The target is a Rieske domain-containing protein, from a family known for iron-sulfur clusters that transfer electrons.

Target sequence: MITESTWTNIGPVSNYPLNLGSCVKVGGKQIAIFNLPTEQKWYAVQNFNPQNQRMVLSRGLTGDADGVPIVICPLHKYRYSLETGECFTESTYSLETFPIKVDGDSLVIEA

Starting sequence of the 91-residue minibinder: QSDFEIAEEYLKNGDKEKLKKLAKEVAKKFFDFDDKVEFKNITPQQVLFNLLMSSYEEGGYEKKLKKAIELIKKSNFSEEDKKNFIKFLLQ

Computed backbone of the complex, before any changes:
């Protein structure tokens, strides 16, 4: 089923610290938000880690794998692309990703 | 003395520099398992949560989390740093 995509204002940019993940709930989805200044971009992925069934990805470690920004869940070190949601550790896992951008002083997300 | 107990000592003392150094050591030791992966801008908050997570299956996670929050509240970190640290751990 195709649902309508909408842009949601998720508050001032100042609410989202650099280099730390944040978590917001939009339309019943829990979404991890990353402001990575080394990439000069914002990223949004599902907070749910399908590998361990926990809502924890906003608190994962961040890094770079061969030029691709990643988040790493601590328990079993599964690595996910912040750009595509692809899991580099195990191909059967992936994350939903969400368009995100700055609009004026606010952050907006399409979930 | 575990990495978590060391982190508690640094939290108690509000020692940002030692927490940052510990964060680098833990990230390198426990999470660097591919030559092509580089950790960038690792924060003490991320490392503390990852140390707490290692206790989840062993038990005691909730007690360690509560203690970490109490230590942060009593520390000499700025009030903004305390708020952001605690928000990060609880999200």
């Amino acid at each position: 089923m195709i649902t309508e995509s909408t842009w949601t204002n998720i508050g001032p940019v100042s609410n989202y610290p650099l280099n730390l993940g944040s978590c917001v709930k939009v339309g019943g989805k829990q979404i991890a938000i990353f402001n990575l200044p080394t990439e000069q971009k914002w990223y949004a992925v599902q907070n749910f880690n399908p590998q361990n069934q926990r809502m924890v990805l906003s608190r994962g470690l961040t890094g770079d794998a061969d030029g691709v920004p990643i988040v790493i869940c601590p328990l079993h070190k599964y690595r996910y692309s912040l750009e595509t949601g692809e899991c580099f550790t195990e191909s059967t896992y992936s994350l939903e990703t969400f368009p995100i951008k700055v609009d004026g002083d606010s952050l907006v997300i399409e979930a | 003395q575990s990495d978590f107990e060391i982190a508690e000592e640094y939290l108690k003392n509000g020692d940002k520099e030692k927490l940052k150094k510990l964060a680098k050591e833990v990230a390198k030791k426990f999470f660097d398992f591919d030559d092509k992966v580089e950790f960038k801008n690792i924060t003490p908050q991320q490392v503390l949560f990852n140390l707490l997570m290692s206790s989840y299956e062993e038990g005691g996670y909730e007690k360690k989390l509560k203690k970490a929050i109490e230590l942060i509240k009593k520390s000499n970190f700025s009030e903004e740093d305390k708020k952001n640290f605690i928000k990060f751990l609880l999200q």

The site consists mostly of strands and loops. The target offers hydrophobic side chains at Leu20, Leu61, Ile72 and Pro74, hydrogen-bonding groups from Gly60 to Asp66, and positive charges at Arg59, Lys77 and Arg79.

Every structure and binding outcome here is a prediction from a modeled interface, not a measurement. Each variant changes the best binder so far, the incumbent, and is compared with it.

## Variant 1: Asn13

Binder Asn13, in the first helix, has no steady target contact. How does changing Asn13 to Lys alter the interaction?

Result: The predicted interaction is essentially unaltered, and the incumbent stays. Lysine finds no steady partner either, which probably explains why the added charge matters little.

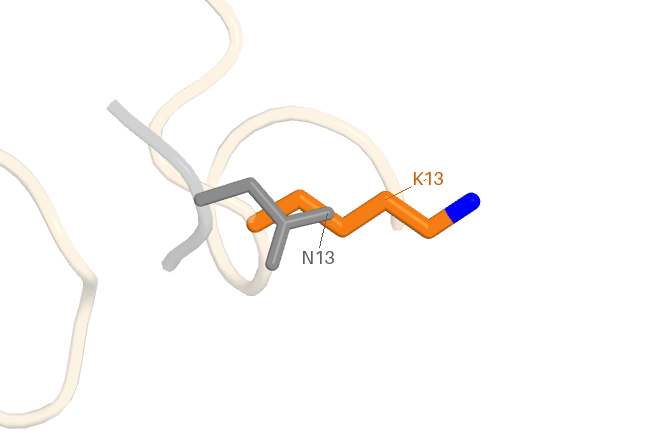
Asn13 to Lys, with the old side chain gray and the new one orange; target residues, blue in other close-ups, are too distant to draw. Each close-up shows one of several predicted models, with close polar atoms joined by dashes; some don't hold up in repeat predictions, and the text doesn't count them.

## Variant 2: Glu5

Binder Glu5 also sits in the first helix, off the interface. Is binding up, down or flat after changing Glu5 to Asp?

Result: Predicted binding is flat, so Glu5 remains. Aspartate keeps the negative charge on a shorter side chain and likewise makes no lasting contact.

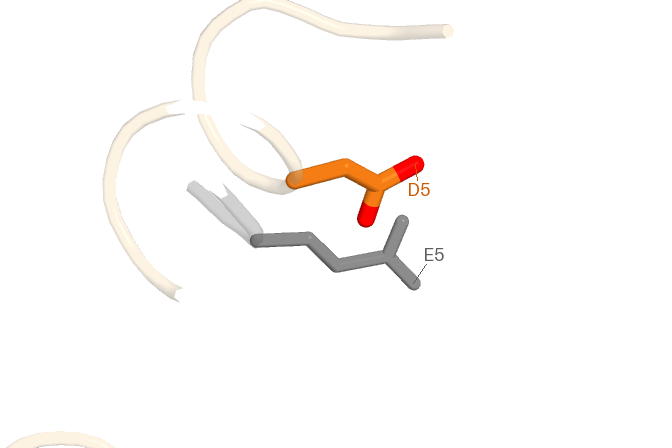
Glu5 to Asp, with no target residue near enough to show.

## Variant 3: Phe33

The binder's loop residue Phe33 rests against target Ile72 and Arg79. Does changing Phe33 to Tyr gain or lose affinity?

Result: Neither gain nor loss is predicted, and the change is dropped. Tyrosine, with its extra hydroxyl, holds neither contact steadily, suggesting that this packing contributes little.

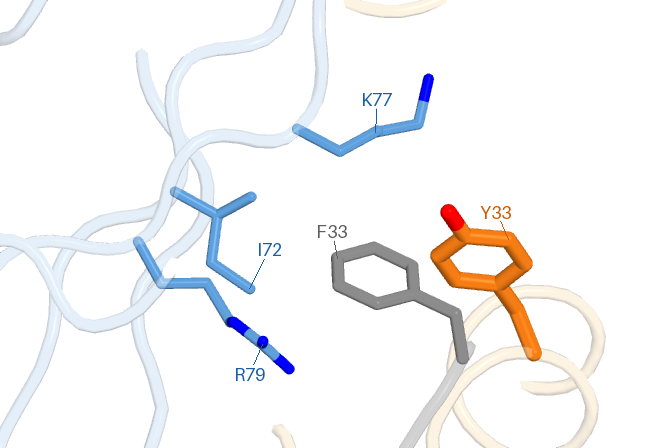
Phe33 to Tyr beside target Ile72, Lys77 and Arg79.

## Variant 4: Phe30

In the second helix, binder Phe30 hydrogen-bonds through its backbone to target Lys77. What does changing Phe30 to Leu do to the interaction?

Result: The modeled interaction is about the same, so Phe30 stays. Leucine lies against target Lys77 instead of bonding to it, while binder Phe31 and Phe39 lose some packing. An aromatic ring seems dispensable here.

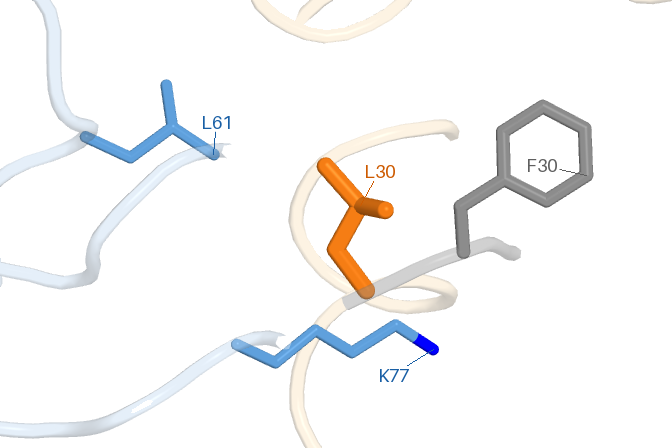
Phe30 to Leu near target Leu61 and Lys77.

## Variant 5: Lys36, Val37, Gln46 and Phe88

In the binder's loop, Lys36 pairs backbones with target Asp66, and Val37 only grazes the target. Among its helical residues, Gln46 bonds to target Gly60 and Thr62, and Phe88 leans on target Leu20 and Arg59. Is binding up, down or flat with Lys36 to Asp, Val37 to Gly, Gln46 to Asp and Phe88 to Tyr?

Result: Predicted binding is far down, and all four are discarded. The model cannot place this binder reliably, so new contacts cannot be read. Lost hydrogen bonds or a floppier loop could contribute, but this variant singles out no change.

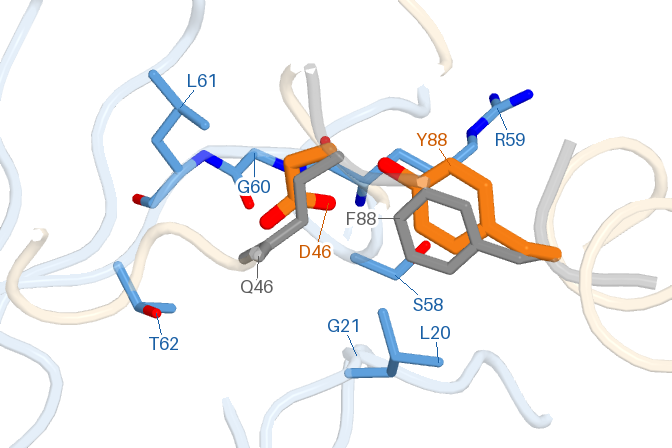
Phe88 to Tyr and Gln46 to Asp, laid onto the earlier design's pose, near target Leu20, Arg59, Gly60, Leu61 and Thr62.

## Variant 6: Asn41

The binder's loop residue Asn41 touches target Asn19. Does changing Asn41 to Gln raise or lower affinity?

Result: Computed affinity hardly moves, and the incumbent stands. The longer amide keeps target Asn19, reaches Leu36 and hydrogen-bonds to Thr38. The loop also loses backbone bonds to target Thr62 and Asp66, so gains and losses may cancel.

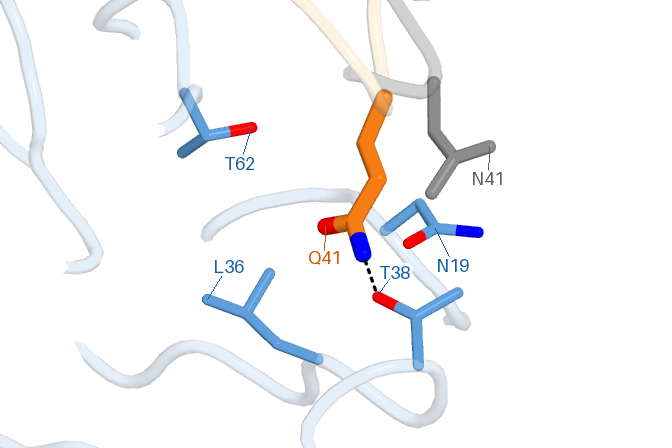
Asn41 to Gln among target Asn19, Leu36, Thr38 and Thr62.

## Variant 7: Asp34, Glu38, Met53 and Leu89

In the binder's loop, Asp34 has no steady partner and Glu38 pairs backbones with target Asp64. In its helices, Met53 rests on target Pro74 and the Leu89 backbone bonds to target Arg59. How do Asp34 to Gln, Glu38 to His, Met53 to Glu and Leu89 to Tyr affect the interaction?

Result: The predicted interaction is diminished, and none is kept. Binder His38 and Tyr89 preserve the backbone bonds, and Gln34 stays free. Glu53 loses target Pro74, and contacts shift around target Arg54 and Val56. A charge may suit that nonpolar spot poorly, though the other changes could share the blame.

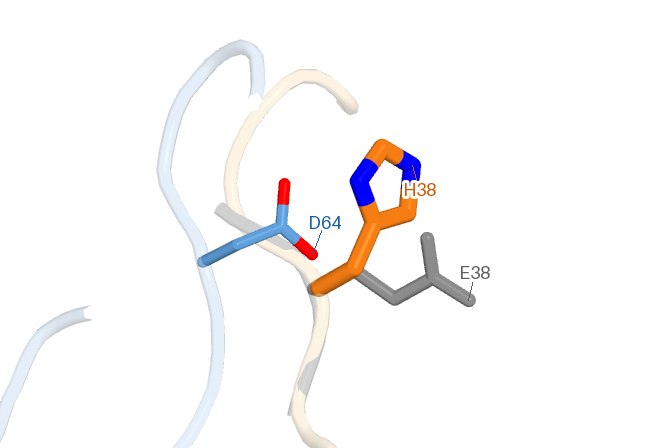
Glu38 to His beside target Asp64.

## Variant 8: Gln46

From the third helix, binder Gln46 touches target Leu61 and hydrogen-bonds to Thr62 and the Gly60 backbone. Is binding up, down or flat with Gln46 to Asp alone?

Result: Down in the prediction, so glutamine stays. Aspartate keeps only the contact with target Leu61, probably because it is shorter and lacks the amide's hydrogen-bond donor. This may explain part of the larger drop in variant 5.

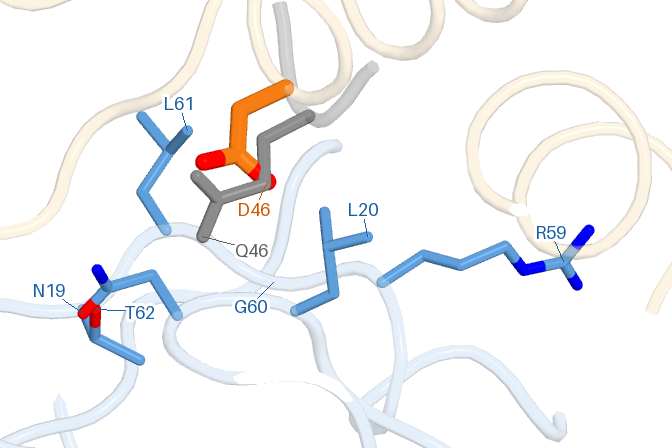
Gln46 to Asp facing target Gly60, Leu61, Thr62 and their neighbors.

## Variant 9: Glu17, Phe30, Lys36 and Asn50

Binder Glu17, in the second helix, is off the interface. The backbones of binder Phe30 and Lys36 bond to target Lys77 and Asp66 respectively, while third-helix Asn50 touches target Leu61 and Pro74. Is affinity gained or lost with Glu17 to Lys, Phe30 to Asn, Lys36 to Asp and Asn50 to Ser?

Result: The variant gains predicted affinity and becomes the incumbent. Binder Asp36 trades the backbone bond for a salt bridge with target Arg79. Asn30 keeps its backbone bond, Ser50 touches only target Pro74, and Lys17 remains free. Putting a negative charge beside an arginine is a plausible benefit, but it is never tested alone.

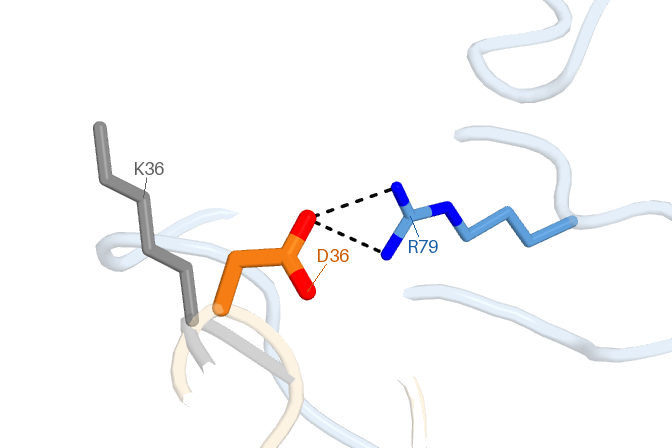
Lys36 to Asp beside target Arg79.

## Variant 10: Asp32

Binder Asp32 ends the second helix without a steady target contact. How does changing Asp32 to Gly alter the interaction?

Result: The modeled interaction is enhanced, and Gly32 is carried forward. Glycine has no partner itself, but binder Phe49 and Met53 regain target Val56 and Pro74, and binder Gln91 bonds to the target's Ser58 backbone. Contacts with target Asp64 and Asn19 are lost elsewhere. Glycine's backbone freedom may ease the turn out of the helix and let the binder settle.

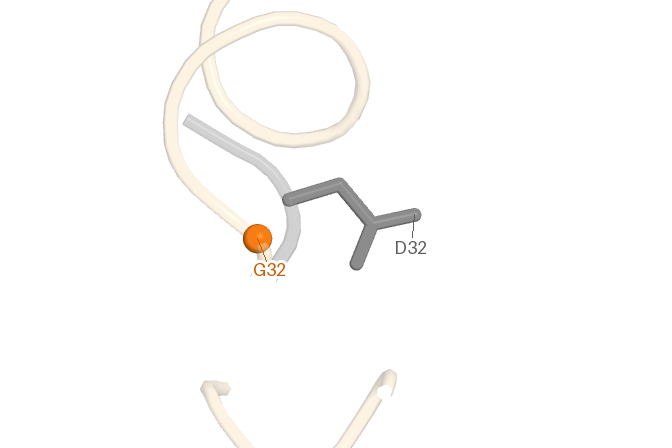
Asp32 to Gly, with no target residue within drawing range.

## Variant 11: Phe39

The binder's loop residue Phe39 lies against target Ile72. Is binding up, down or flat after changing Phe39 to Ile?

Result: Computed binding is down, and Phe39 stays. Isoleucine touches target Leu61 and Ile72, and the loop gains backbone bonds but loses other contacts, including those with target Ile70 and Thr38. A branched side chain may seat the loop less well than a flat ring, though the contacts do not clearly explain the loss.

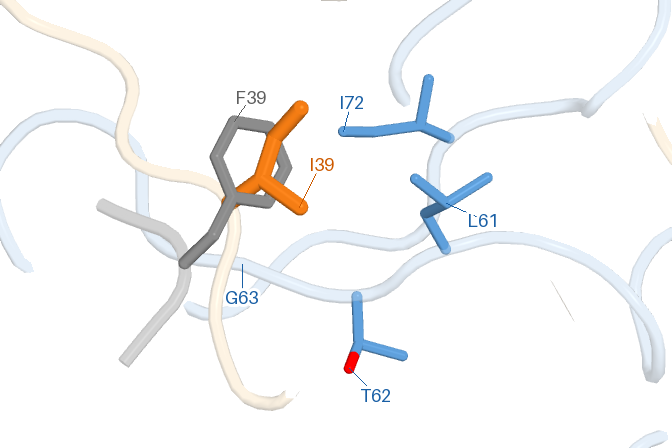
Phe39 to Ile among target Leu61, Thr62, Gly63 and Ile72.

## Variant 12: Phe39 revisited

Binder Phe39 still rests on target Ile72. Does changing Phe39 to Tyr gain or lose affinity?

Result: It loses predicted affinity and is set aside. Tyrosine makes no steady contact, and its loop neighbors lose packing against target Ile70 and Arg79. The hydroxyl probably adds bulk and polarity that this spot cannot accommodate.

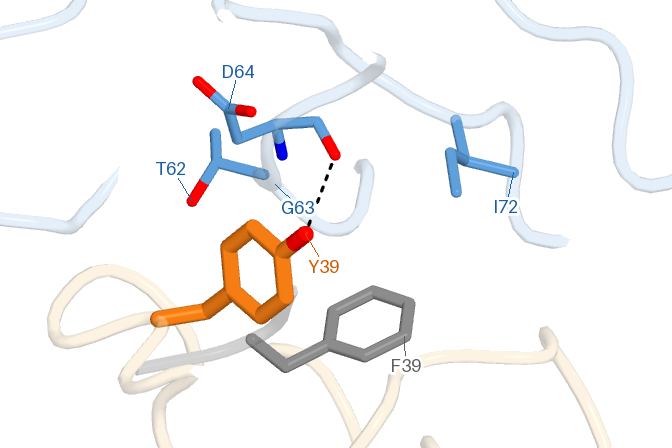
Phe39 to Tyr near target Thr62, Gly63, Asp64 and Ile72.

## Variant 13: Ser54

Binder Ser54, in the third helix, has no lasting target contact. What does changing Ser54 to Glu do to the interaction?

Result: The predicted interaction is enhanced, making this the incumbent. Glutamate has no steady partner either, while binder Val37 shifts from target Arg79 to Gly63. The contacts leave the gain unexplained, although glutamate's greater preference for helices might help.

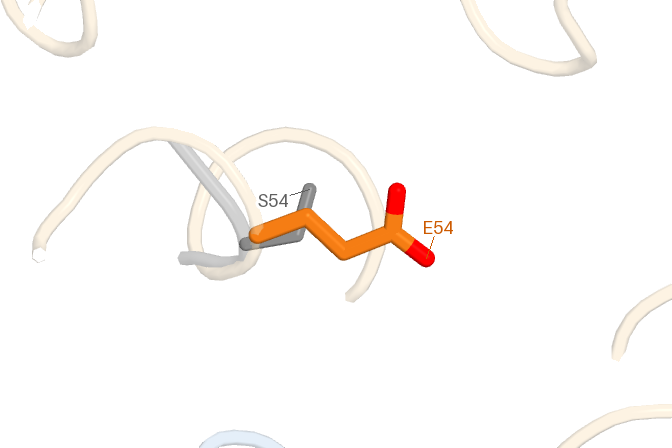
Ser54 to Glu, with no target residue close enough to appear.

## Variant 14: Leu89

In the fifth helix, the backbone of binder Leu89 hydrogen-bonds to target Arg59. Is binding up, down or flat with Leu89 to Tyr alone?

Result: Modeled binding is sharply down, so leucine stays. Tyrosine loses the bond and only brushes target Arg59. The larger ring may disturb how this helix sits, but the bond survives the same change in variant 7, so the effect seems to depend on the surrounding sequence.

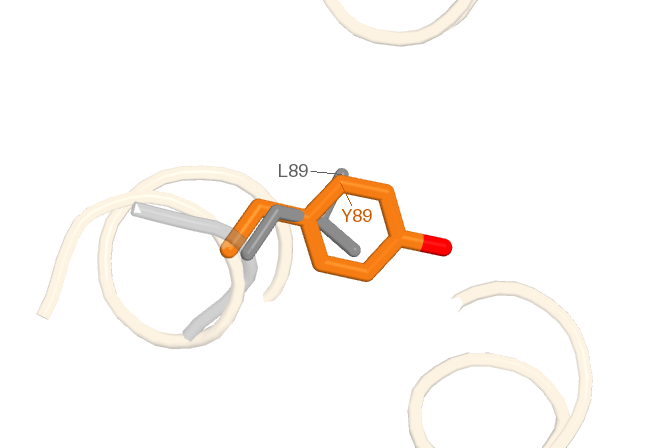
Leu89 to Tyr, with no target residue near enough to draw.

## Variant 15: Gln46 revisited

Binder Gln46 now bonds to target Thr62 and the Asn19 and Gly60 backbones, while touching Leu20 and Leu61. Does changing Gln46 to Ser raise or lower affinity?

Result: Predicted affinity falls steeply, and the incumbent holds. Serine retains only target Leu61. As with aspartate, a short polar side chain seems unable to span the distance to these hydrogen-bond partners.

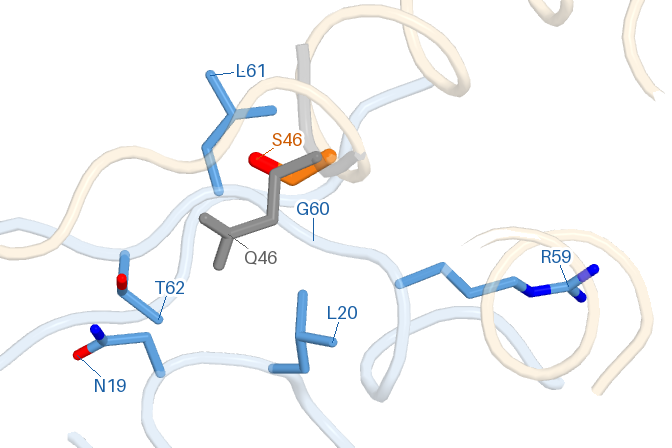
Gln46 to Ser facing target Asn19, Leu20, Gly60, Leu61 and Thr62.

## Variant 16: Val37

The binder's loop residue Val37 nestles against target Gly63 and Ile70. How does changing Val37 to Met affect the interaction?

Result: The computed interaction is diminished, and Val37 remains. Methionine merely skims target Asp64 and Asp66. Binder Glu38 loses its backbone pairing and Phe39 loses target Ile72, suggesting that the longer side chain displaces the loop.

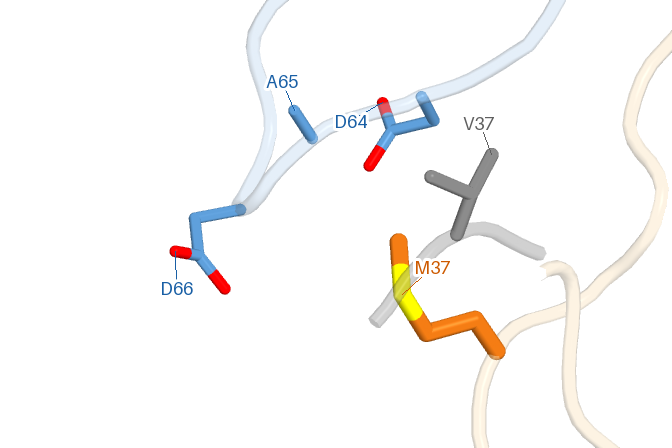
Val37 to Met, with the old binder laid onto the new pose, near target Asp64, Ala65 and Asp66.

## What this target wants

The best design is variant 13, predicted to bind far better than the start. It carries Glu17 to Lys, Phe30 to Asn, Asp32 to Gly, Lys36 to Asp, Asn50 to Ser and Ser54 to Glu.

Final sequence: QSDFEIAEEYLKNGDKKKLKKLAKEVAKKNFGFDDDVEFKNITPQQVLFSLLMESYEEGGYEKKLKKAIELIKKSNFSEEDKKNFIKFLLQ

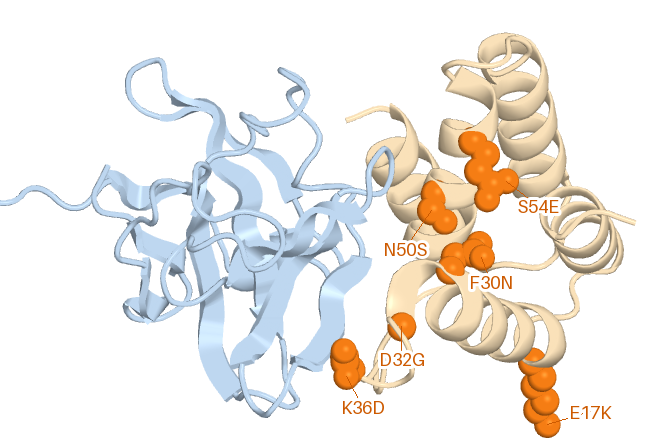
The final complex, with the target pale blue, the binder pale orange and side chains that differ from the start as orange spheres.

The predictions favor a long amide at binder position 46, where glutamine reaches target Asn19, Gly60 and Thr62. In the binder's loop they favor compact Val37 and aromatic, nonpolar Phe39, flanking the backbone pairing of Glu38 with target Asp64. Binder Phe31, Phe49 and Met53 cover target Pro74, while binder Phe88, Leu89 and Gln91 gather around target Arg59.

Away from direct contact, the predictions prefer glycine at binder position 32 and glutamate at 54. Binder Asp36 is less certain, since it arrives with other changes and its salt bridge is not among the final contacts.

The changes to avoid, by these predictions, are shortening binder Gln46, lengthening Val37 to Met, replacing Phe39 with Ile or Tyr, and putting Tyr at 89. A new contact is worth judging alongside whatever it displaces.